# Nanobody design review: Immunity protein 35

The target was Immunity protein 35 from Streptosporangiaceae.

Target sequence, possibly a single domain of the protein: MPSAFTQQRLAHLESLAAELPERGLVGRMLGGDDPVLWVWHPGSGRQTIVFATPAKDGWLFLWSPAGQESADDPGHVADSVGKLLGTNP

Starting nanobody (VHH), numbered sequentially rather than by an antibody scheme: EVQLVESGGGLVQPGGSLTLSCAASGFTFPPYLMAWYRQAPGKKRELVAGVLLDGSPFYMDSVKGRFTISRDNAKNSVYLQMNSLRAEDTAVYYCAAAYHLLSPFDYWGQGTLVTVSS

In silico complex, binder last:
């Protein structure tokens, strides 16, 4: 299962991870050759897992509960994740 | 001291089902992430599935749709329901806990063997 997508998946998740600190978020890469990004908000204690997956028109980030956005703008995705984790429902 | 103890491993035929359990003790509060890893002979240990403190699960692609992870914070336990088992699922399965996000995975169990064979 190591594939041509392993390096691309990692690169997308690293691009997202790079956007997290300025938004007050912490990220940790898990999974090695099949990476996922564990994202955590230190203030609220809330967490999510972000996946990167190939799609017809490029790559998508997916996260619980219903997050799905293009990987073309990792800053916007970091904003969306930050809103999810930083706001109390 | 913190301990993780896996159980439920065994021999099962392809297409069969098995439930793994992991009991955690010695915590003063629940871990932020509990996960199952597995290691087949001669291969590196790989992440299988995890569950966050709020009960939100996630799965690696190789098991998505076949495995279900859940946790019971009151019992400090995590469960892995494995369905539609295949020969490639044969491995020692390890429970792991991430107690602090600012440090590496802190705690690991001793493992439970799952063998999927005709």
């Amino acid at each position: 299962m190591p594939s041509a997508f392993t390096q691309q998946r990692l690169a997308h998740l690293e691009s997202l991870a790079a956007e997290l600190p300025e938004r007050g978020l912490v990220g940790r890469m898990l999974g090695g050759d099949d990476p996922v990004l564990w994202v955590w908000h230190p203030g609220s204690g809330r967490q999510t897992i972000v996946f990167a997956t190939p799609a017809k028109d490029g790559w998508l980030f997916l996260w619980s509960p219903a997050g799905q956005e293009s990987a073309d703008d990792p800053g916007h995705v970091a904003d969306s994740v930050g809103k999810l984790l930083g706001t109390n429902p | 001291e913190v301990q993780l103890v896996e159980s439920g491993g065994g021999l099962v035929q392809p297409g069969g089902s098995l439930t793994l359990s992991c009991a955690a003790s010695g915590f003063t509060f629940p871990p932020y992430l509990m996960a199952w890893y597995r290691q087949a002979p001669g291969k590196k240990r790989e992440l299988v599935a995890g569950v966050l403190l709020d009960g939100s699960p996630f799965y690696m692609d190789s098991v998505k749709g076949r495995f279900t992870i859940s946790r019971d914070n009151a019992k400090n336990s995590v469960y892995l329901q494995m369905n539609s088992l295949r020969a490639e699922d044969t491995a020692v399965y390890y429970c792991a806990a991430a107690y602090h996000l600012l440090s590496p995975f802190d705690y690991w169990g001793q493992g439970t063997l799952v063998t999927v064979s005709s």

Every structure and binding outcome described here was predicted by computation rather than measured.

## 1. p.Leu52His

The first candidate, p.Leu52His in CDR2, ranked far worse than the starting design, which remained the baseline. Binder Leu52 had rested against target strand residues Gln47, Thr48 and Ile49, whereas the histidine variant could not be placed reliably. A polar, rigid ring was probably a poor substitute for an aliphatic side chain beside the target's isoleucine.

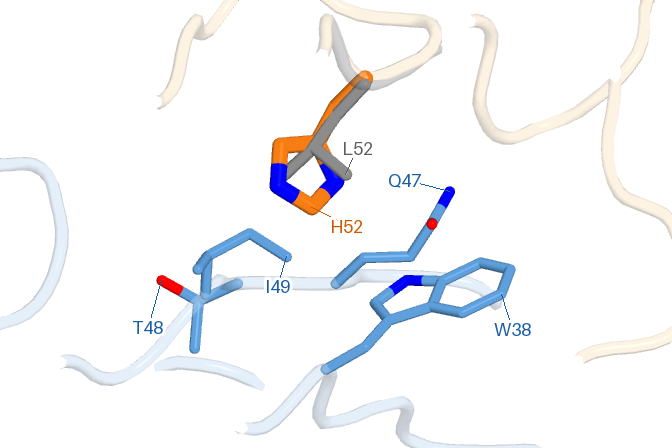
The p.Leu52His variant is laid onto the baseline pose, with the old side chain gray, the new one orange, and target Trp38, Gln47, Thr48 and Ile49 blue. The close-ups each come from a single predicted structure, whose polar contacts are dashed; some don't hold up in repeat predictions, and the text doesn't count them.

## 2. p.Phe58Tyr

With p.Phe58Tyr in CDR2, predicted affinity fell sharply, and the edit was dropped. Binder Phe58 had lain against target Ile49 and Phe51; with tyrosine, the binding mode became uncertain. The two side chains differ only by a hydroxyl, suggesting that this hydrophobic patch lacked either room or a hydrogen-bond partner for it.

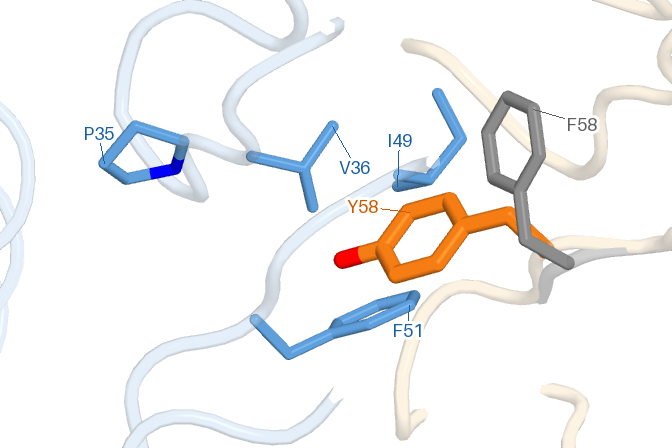
The p.Phe58Tyr variant is overlaid on the baseline pose beside target Pro35, Val36, Ile49 and Phe51.

## 3. p.Ser56Asn

The CDR2 edit p.Ser56Asn left the ranking essentially unchanged. Serine and asparagine each only grazed target Ser64, as might be expected of small polar residues at the edge of an interface. The baseline kept Ser56.

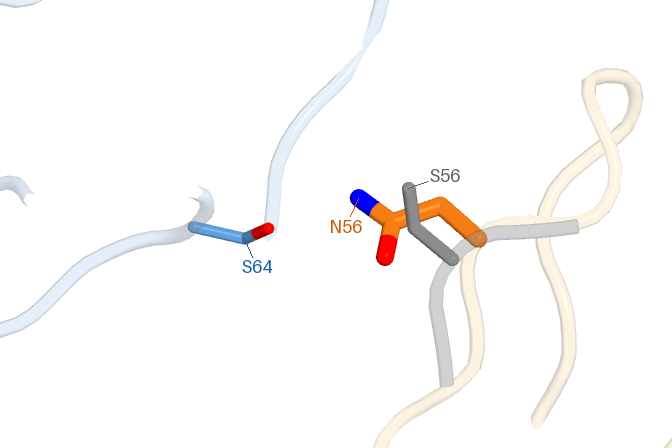
The p.Ser56Asn edit is shown with target Ser64.

## 4. p.Leu101Ser + p.Phe105Leu

A candidate combining p.Leu101Ser + p.Phe105Leu in CDR3 was predicted to bind much more tightly and became the baseline. Binder Leu101 had leaned on target Trp38 and Trp40, while Ser101 only skimmed Trp40. Binder Phe105 had brushed target Leu30, and Leu105 made no consistent contact.

Elsewhere, binder His100 gained contact with target Trp40, and binder Asp61 no longer sat close to the similarly charged target Asp34. The nanobody may have settled into a better fit with less repulsion, even though the edited residues themselves touched less. Neither edit was tested alone, so the credit belonged to the pair.

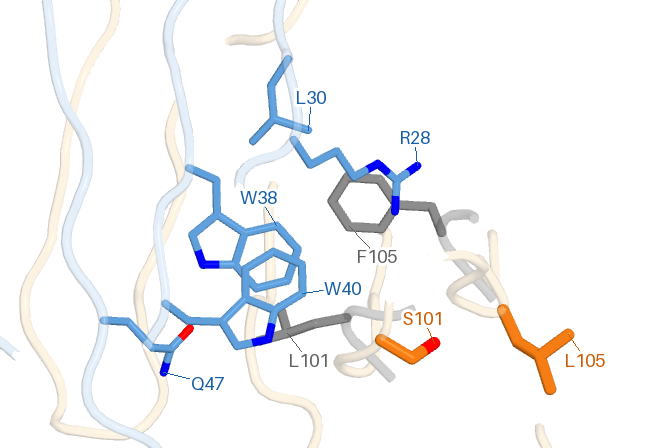
The p.Leu101Ser + p.Phe105Leu edits are shown with target Arg28, Leu30, Trp38, Trp40 and Gln47.

## 5. p.Phe58Gly

Against the new baseline, p.Phe58Gly underperformed badly in silico and was set aside. Glycine removed the ring that had covered target Ile49 and Phe51, and no dependable complex emerged. Lost hydrophobic burial was the likely cost, perhaps compounded by a more flexible backbone.

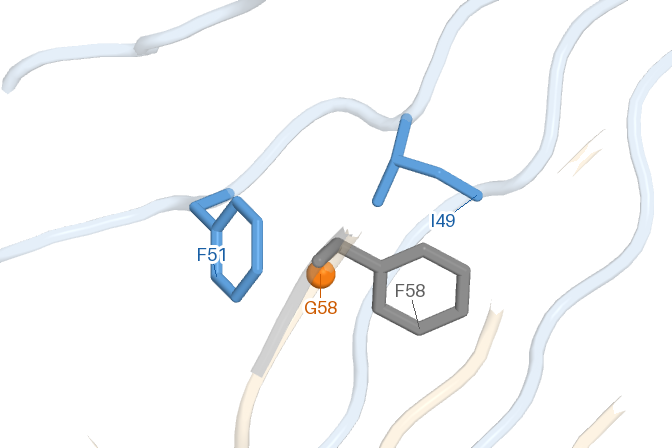
The p.Phe58Gly variant is superimposed on the baseline pose near target Ile49 and Phe51.

## 6. p.His100Glu

The CDR3 candidate p.His100Glu was predicted to bind more weakly, so histidine stayed. Both residues lay against target Trp40, and the contacts alone did not explain the decline. Plausibly, a flat imidazole suited the target's indole ring better than a carboxylate, which is costly to withdraw from water.

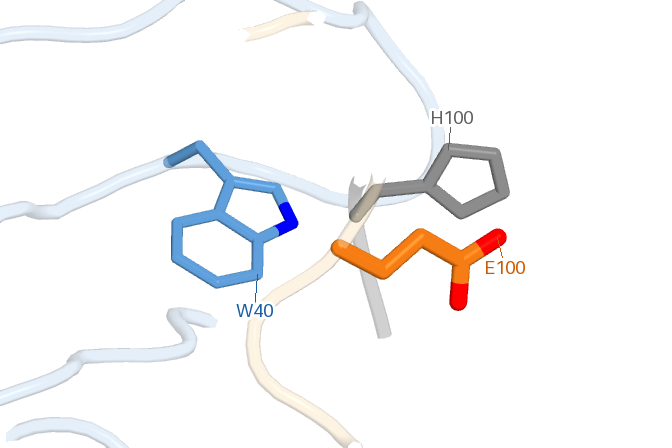
The p.His100Glu edit appears beside target Trp40.

## 7. p.Leu52Phe + p.His100Ser

The pairing p.Leu52Phe + p.His100Ser was computed to be highly unfavorable, and neither edit was kept. In the baseline, binder Leu52 met target Gln47, Thr48 and Ile49, and binder His100 met target Trp40. The candidate's placement was too uncertain to assign new contacts. Extra bulk at position 52, loss of the ring at position 100, or both could have been responsible.

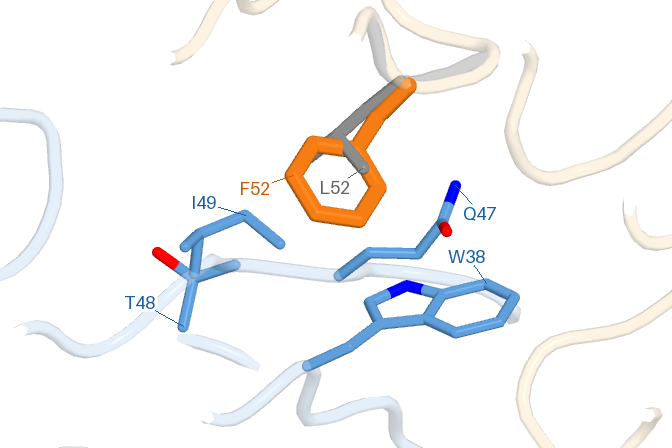
The p.Leu52Phe edit is laid onto the baseline pose with target Trp38, Gln47, Thr48 and Ile49.

## 8. p.Phe58Arg

Predicted affinity fell steeply with p.Phe58Arg, leaving the baseline as it was. The phenyl ring's contact with target Ile49 and Phe51 gave way to an unresolved binding mode. Arginine supplied bulk but brought a charge to a nonpolar patch. Together with the tyrosine and glycine results, this suggested a need for both size and hydrophobicity.

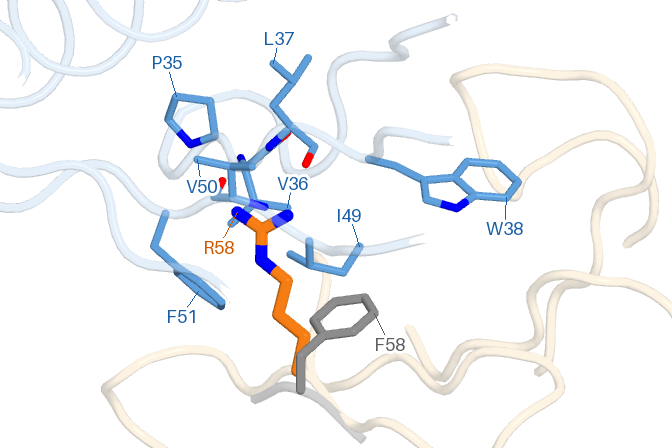
The p.Phe58Arg variant is overlaid on the baseline pose among target Pro35, Val36, Leu37, Trp38, Ile49, Val50 and Phe51.

## 9. p.Tyr59Gly

The candidate carrying p.Tyr59Gly in CDR2 ranked far worse and was not retained. Binder Tyr59 had made only glancing contact with target Phe51, yet the glycine variant had no reliable position on the target. Direct contacts did not account for this. Glycine may have loosened the backbone between binder Phe58 and Met60, both interface residues.

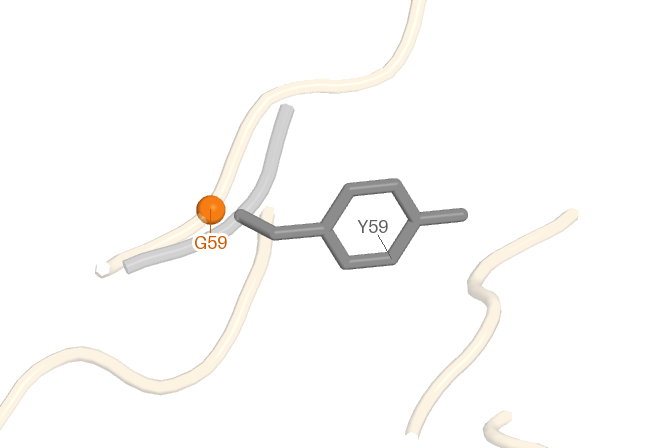
The p.Tyr59Gly variant is laid onto the baseline pose, with no target residue close enough to be drawn.

## 10. p.Asp106Leu

With p.Asp106Leu in CDR3, the nanobody was predicted to bind much more weakly, and aspartate was kept. In the baseline, binder Asp106 formed a salt bridge with target Arg28; the leucine variant yielded no trustworthy complex. Leucine has a similar branched shape but no charge, which pointed to the ion pair as the important feature.

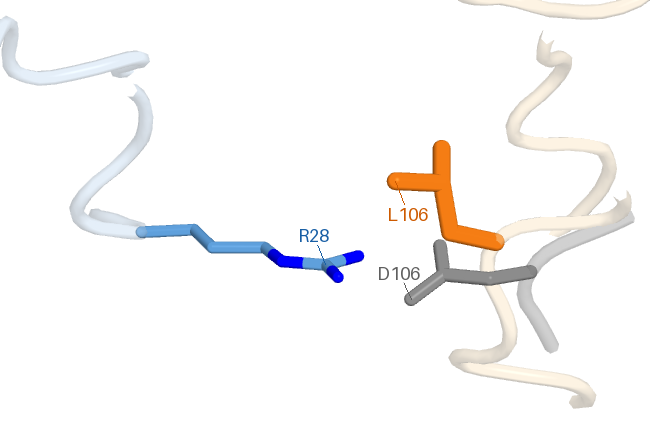
The p.Asp106Leu variant is superimposed on the baseline pose next to target Arg28.

## 11. p.Tyr59Val + p.Asp106Tyr

Together, p.Tyr59Val + p.Asp106Tyr underperformed the baseline by a wide margin in silico and were discarded. Binder Tyr59 had brushed target Phe51 and binder Asp106 had paired with target Arg28, but the new residues could not be located with confidence. Losing the charge might have been sufficient, given candidate 10, so the effect of valine remained unknown.

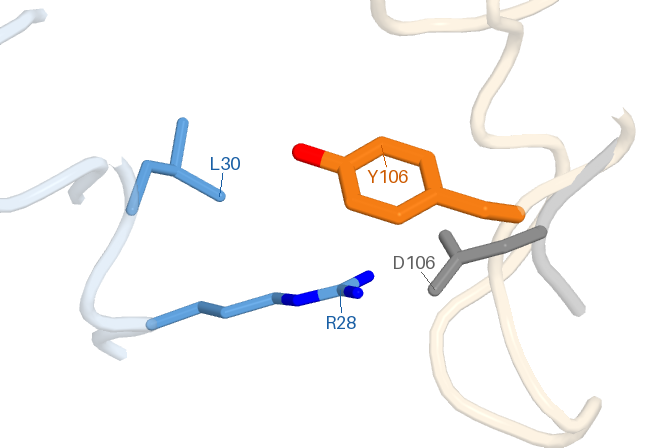
The p.Asp106Tyr edit is overlaid on the baseline pose with target Arg28 and Leu30.

## 12. p.Leu52Asn

The edit p.Leu52Asn was computed to be strongly unfavorable and was not adopted. Leucine's fit against target Gln47, Thr48 and Ile49 was replaced by an ill-defined arrangement. Because asparagine is close to leucine in size, the result suggested that this binder position depended on nonpolar character as well as volume.

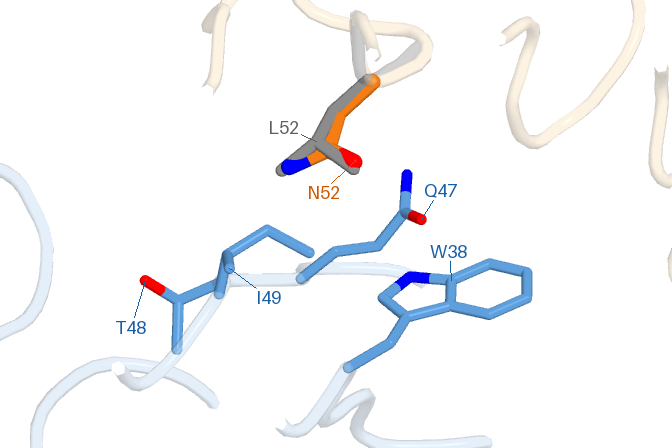
The p.Leu52Asn variant is laid onto the baseline pose beside target Trp38, Gln47, Thr48 and Ile49.

## 13. p.Leu52Trp + p.Phe58Lys

The double edit p.Leu52Trp + p.Phe58Lys ranked far worse, and the baseline stood. Binder Leu52 and Phe58 had both touched target Ile49, and with both replaced there was no convincing binding mode. Crowding by tryptophan and burial of lysine's charge would each fit the earlier results, although their effects could not be separated.

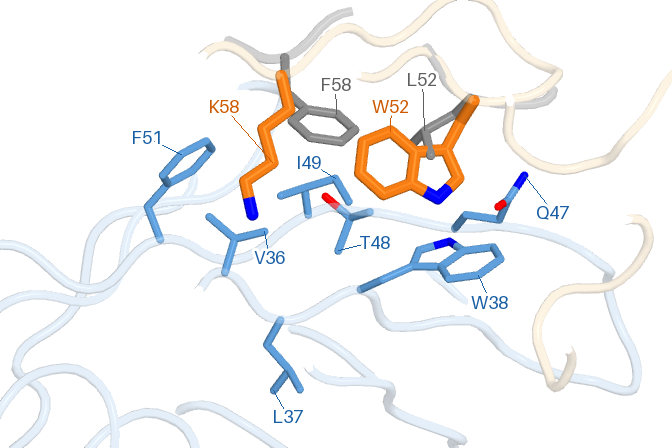
The p.Leu52Trp + p.Phe58Lys variant is overlaid on the baseline pose with target Val36, Leu37, Trp38, Gln47, Thr48, Ile49 and Phe51.

## 14. p.Tyr32Thr

With p.Tyr32Thr in CDR1, predicted affinity rose, and this candidate became the baseline. Binder Tyr32 had rested on target Trp38 and made a backbone hydrogen bond to target Gln47. Threonine kept that bond but gave up the Trp38 contact, so its own contacts did not explain the gain. A smaller side chain may have left neighboring residues more room to settle.

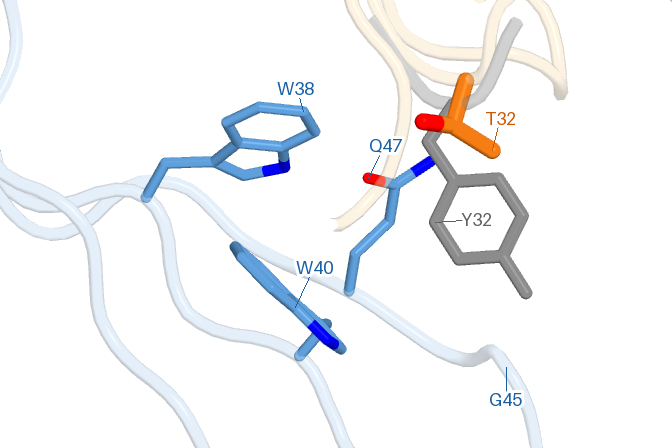
The p.Tyr32Thr edit is shown with target Trp38, Trp40, Gly45 and Gln47.

## 15. p.His100Pro

The p.His100Pro candidate was predicted to bind far more weakly and was dropped. In this baseline, binder His100 nestled among target Trp38, Trp40, Gly45 and Gln47 and hydrogen-bonded to Gln47. Proline retained only the contact with Trp40.

Binder Thr32 also lost its backbone hydrogen bond to target Gln47. Binder Thr32 and Leu52 gained contact with target Trp38, and binder Tyr99 formed a backbone hydrogen bond to target Arg28. These additions apparently could not offset the loss of histidine's fit and the bonding to Gln47.

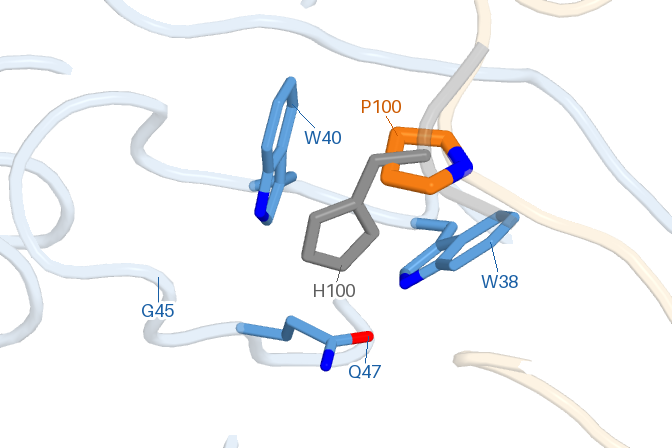
The p.His100Pro edit appears with target Trp38, Trp40, Gly45 and Gln47.

## 16. p.Thr32His

The CDR1 edit p.Thr32His outperformed the baseline in silico and was carried forward. Binder His32 preserved the backbone hydrogen bond to target Gln47 and added contact with target Trp38, which threonine had lacked. Tyrosine had made the same contacts yet ranked below threonine, so reaching Trp38 was not the whole explanation. Histidine's smaller ring perhaps reached it with less crowding.

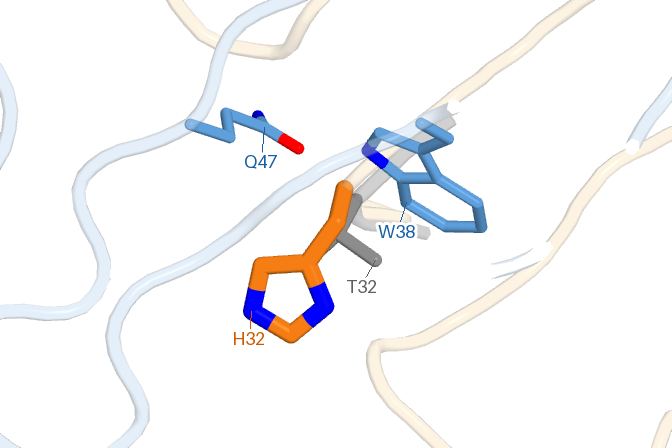
The p.Thr32His edit is shown beside target Trp38 and Gln47.

## 17. p.His100Trp

After p.His100Trp, predicted affinity fell substantially, and the baseline kept histidine. Binder Trp100 still touched target Trp38 and Trp40 and extended to Val26, Gly27 and Arg28. However, it lost histidine's contacts with target Gly45 and Gln47, including the hydrogen bond, and binder Leu102 lost contact with target Val26. The larger ring seemed to have traded a specific polar fit for surface that a neighbor already used.

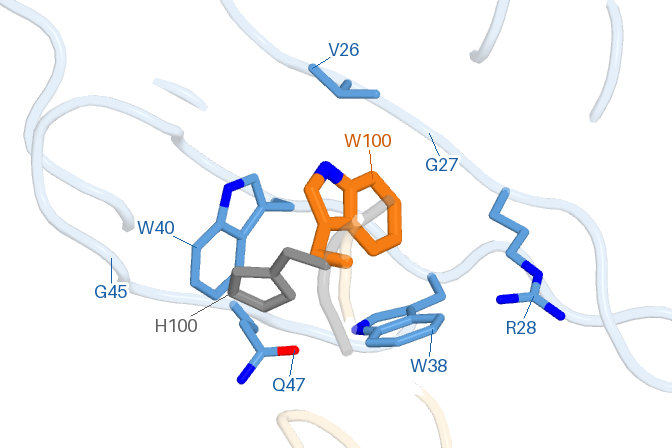
The p.His100Trp edit is shown among target Val26, Gly27, Arg28, Trp38, Trp40, Gly45 and Gln47.

## 18. p.Leu33Ile + p.Ser101Thr

Combining p.Leu33Ile + p.Ser101Thr was computed to be very unfavorable, and both edits were left behind. Binder Leu33 in CDR1 had pressed against target Trp38, while binder Ser101 had lightly touched target Arg28 and Trp40. The candidate could not be positioned reliably. Both edits introduced branching next to the backbone, which may have disturbed a close fit, but neither could be blamed individually.

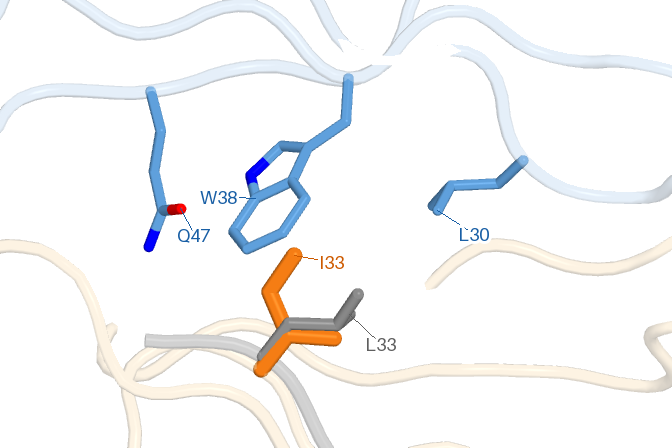
The p.Leu33Ile edit is laid onto the baseline pose with target Leu30, Trp38 and Gln47.

## 19. p.Tyr59Met

The p.Tyr59Met candidate ranked about level with the baseline, which kept tyrosine. Methionine, like tyrosine, only grazed target Phe51. Set beside the glycine result, this suggested that binder position 59 needed a side chain for structural support, though not necessarily an aromatic one.

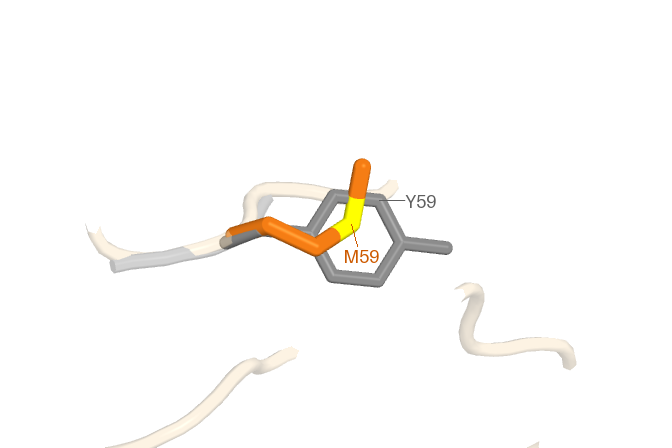
The p.Tyr59Met edit is shown with no target residue near enough to be drawn.

## The resulting design

Candidate 16 was the best design overall. It carried p.Tyr32His + p.Leu101Ser + p.Phe105Leu relative to the start, ranked far better than that design, and had a confidently predicted interface.

Final sequence: EVQLVESGGGLVQPGGSLTLSCAASGFTFPPHLMAWYRQAPGKKRELVAGVLLDGSPFYMDSVKGRFTISRDNAKNSVYLQMNSLRAEDTAVYYCAAAYHSLSPLDYWGQGTLVTVSS

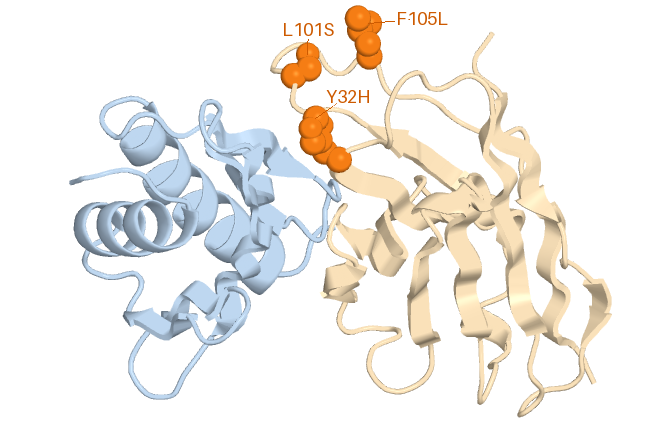
The whole final complex is shown with the target pale blue, the binder pale orange, and the side chains that differ from the start as orange spheres.

## What the predictions favored

The predictions favored closely fitted hydrophobic side chains around target Ile49: binder Leu52 against target Gln47 through Ile49, and binder Phe58 against target Ile49 and Phe51. Around target Trp38 and Gln47, they favored compact rings. Binder His100 combined contact with target Trp38 and Trp40 with a hydrogen bond to Gln47, while binder His32 met Trp38 and made a backbone hydrogen bond to Gln47. They also favored an acidic residue at binder position 106, opposite target Arg28, and binder Ser101 and Leu105 as a pair.

The remaining final contacts were never tested by a single edit. Binder Leu33 and Ala98 lay against target Trp38, and binder Leu102 against target Val26. In the binder's framework, Lys44 formed a salt bridge with target Asp33, Leu47 met target Gly31, and Met60 met target Asp34 and Val36.

On the binder, the predictions argued against polar residues at position 52, a hydroxyl, positive charge or glycine at 58, glycine at 59, and loss of the charge at 106. They also disfavored glutamate and especially proline or tryptophan at 100. Large aromatics at 52 and branching next to the backbone at 33 and 101 ranked poorly, but were seen only in combinations. Asparagine at 56 and methionine at 59 were tolerated without a predicted gain.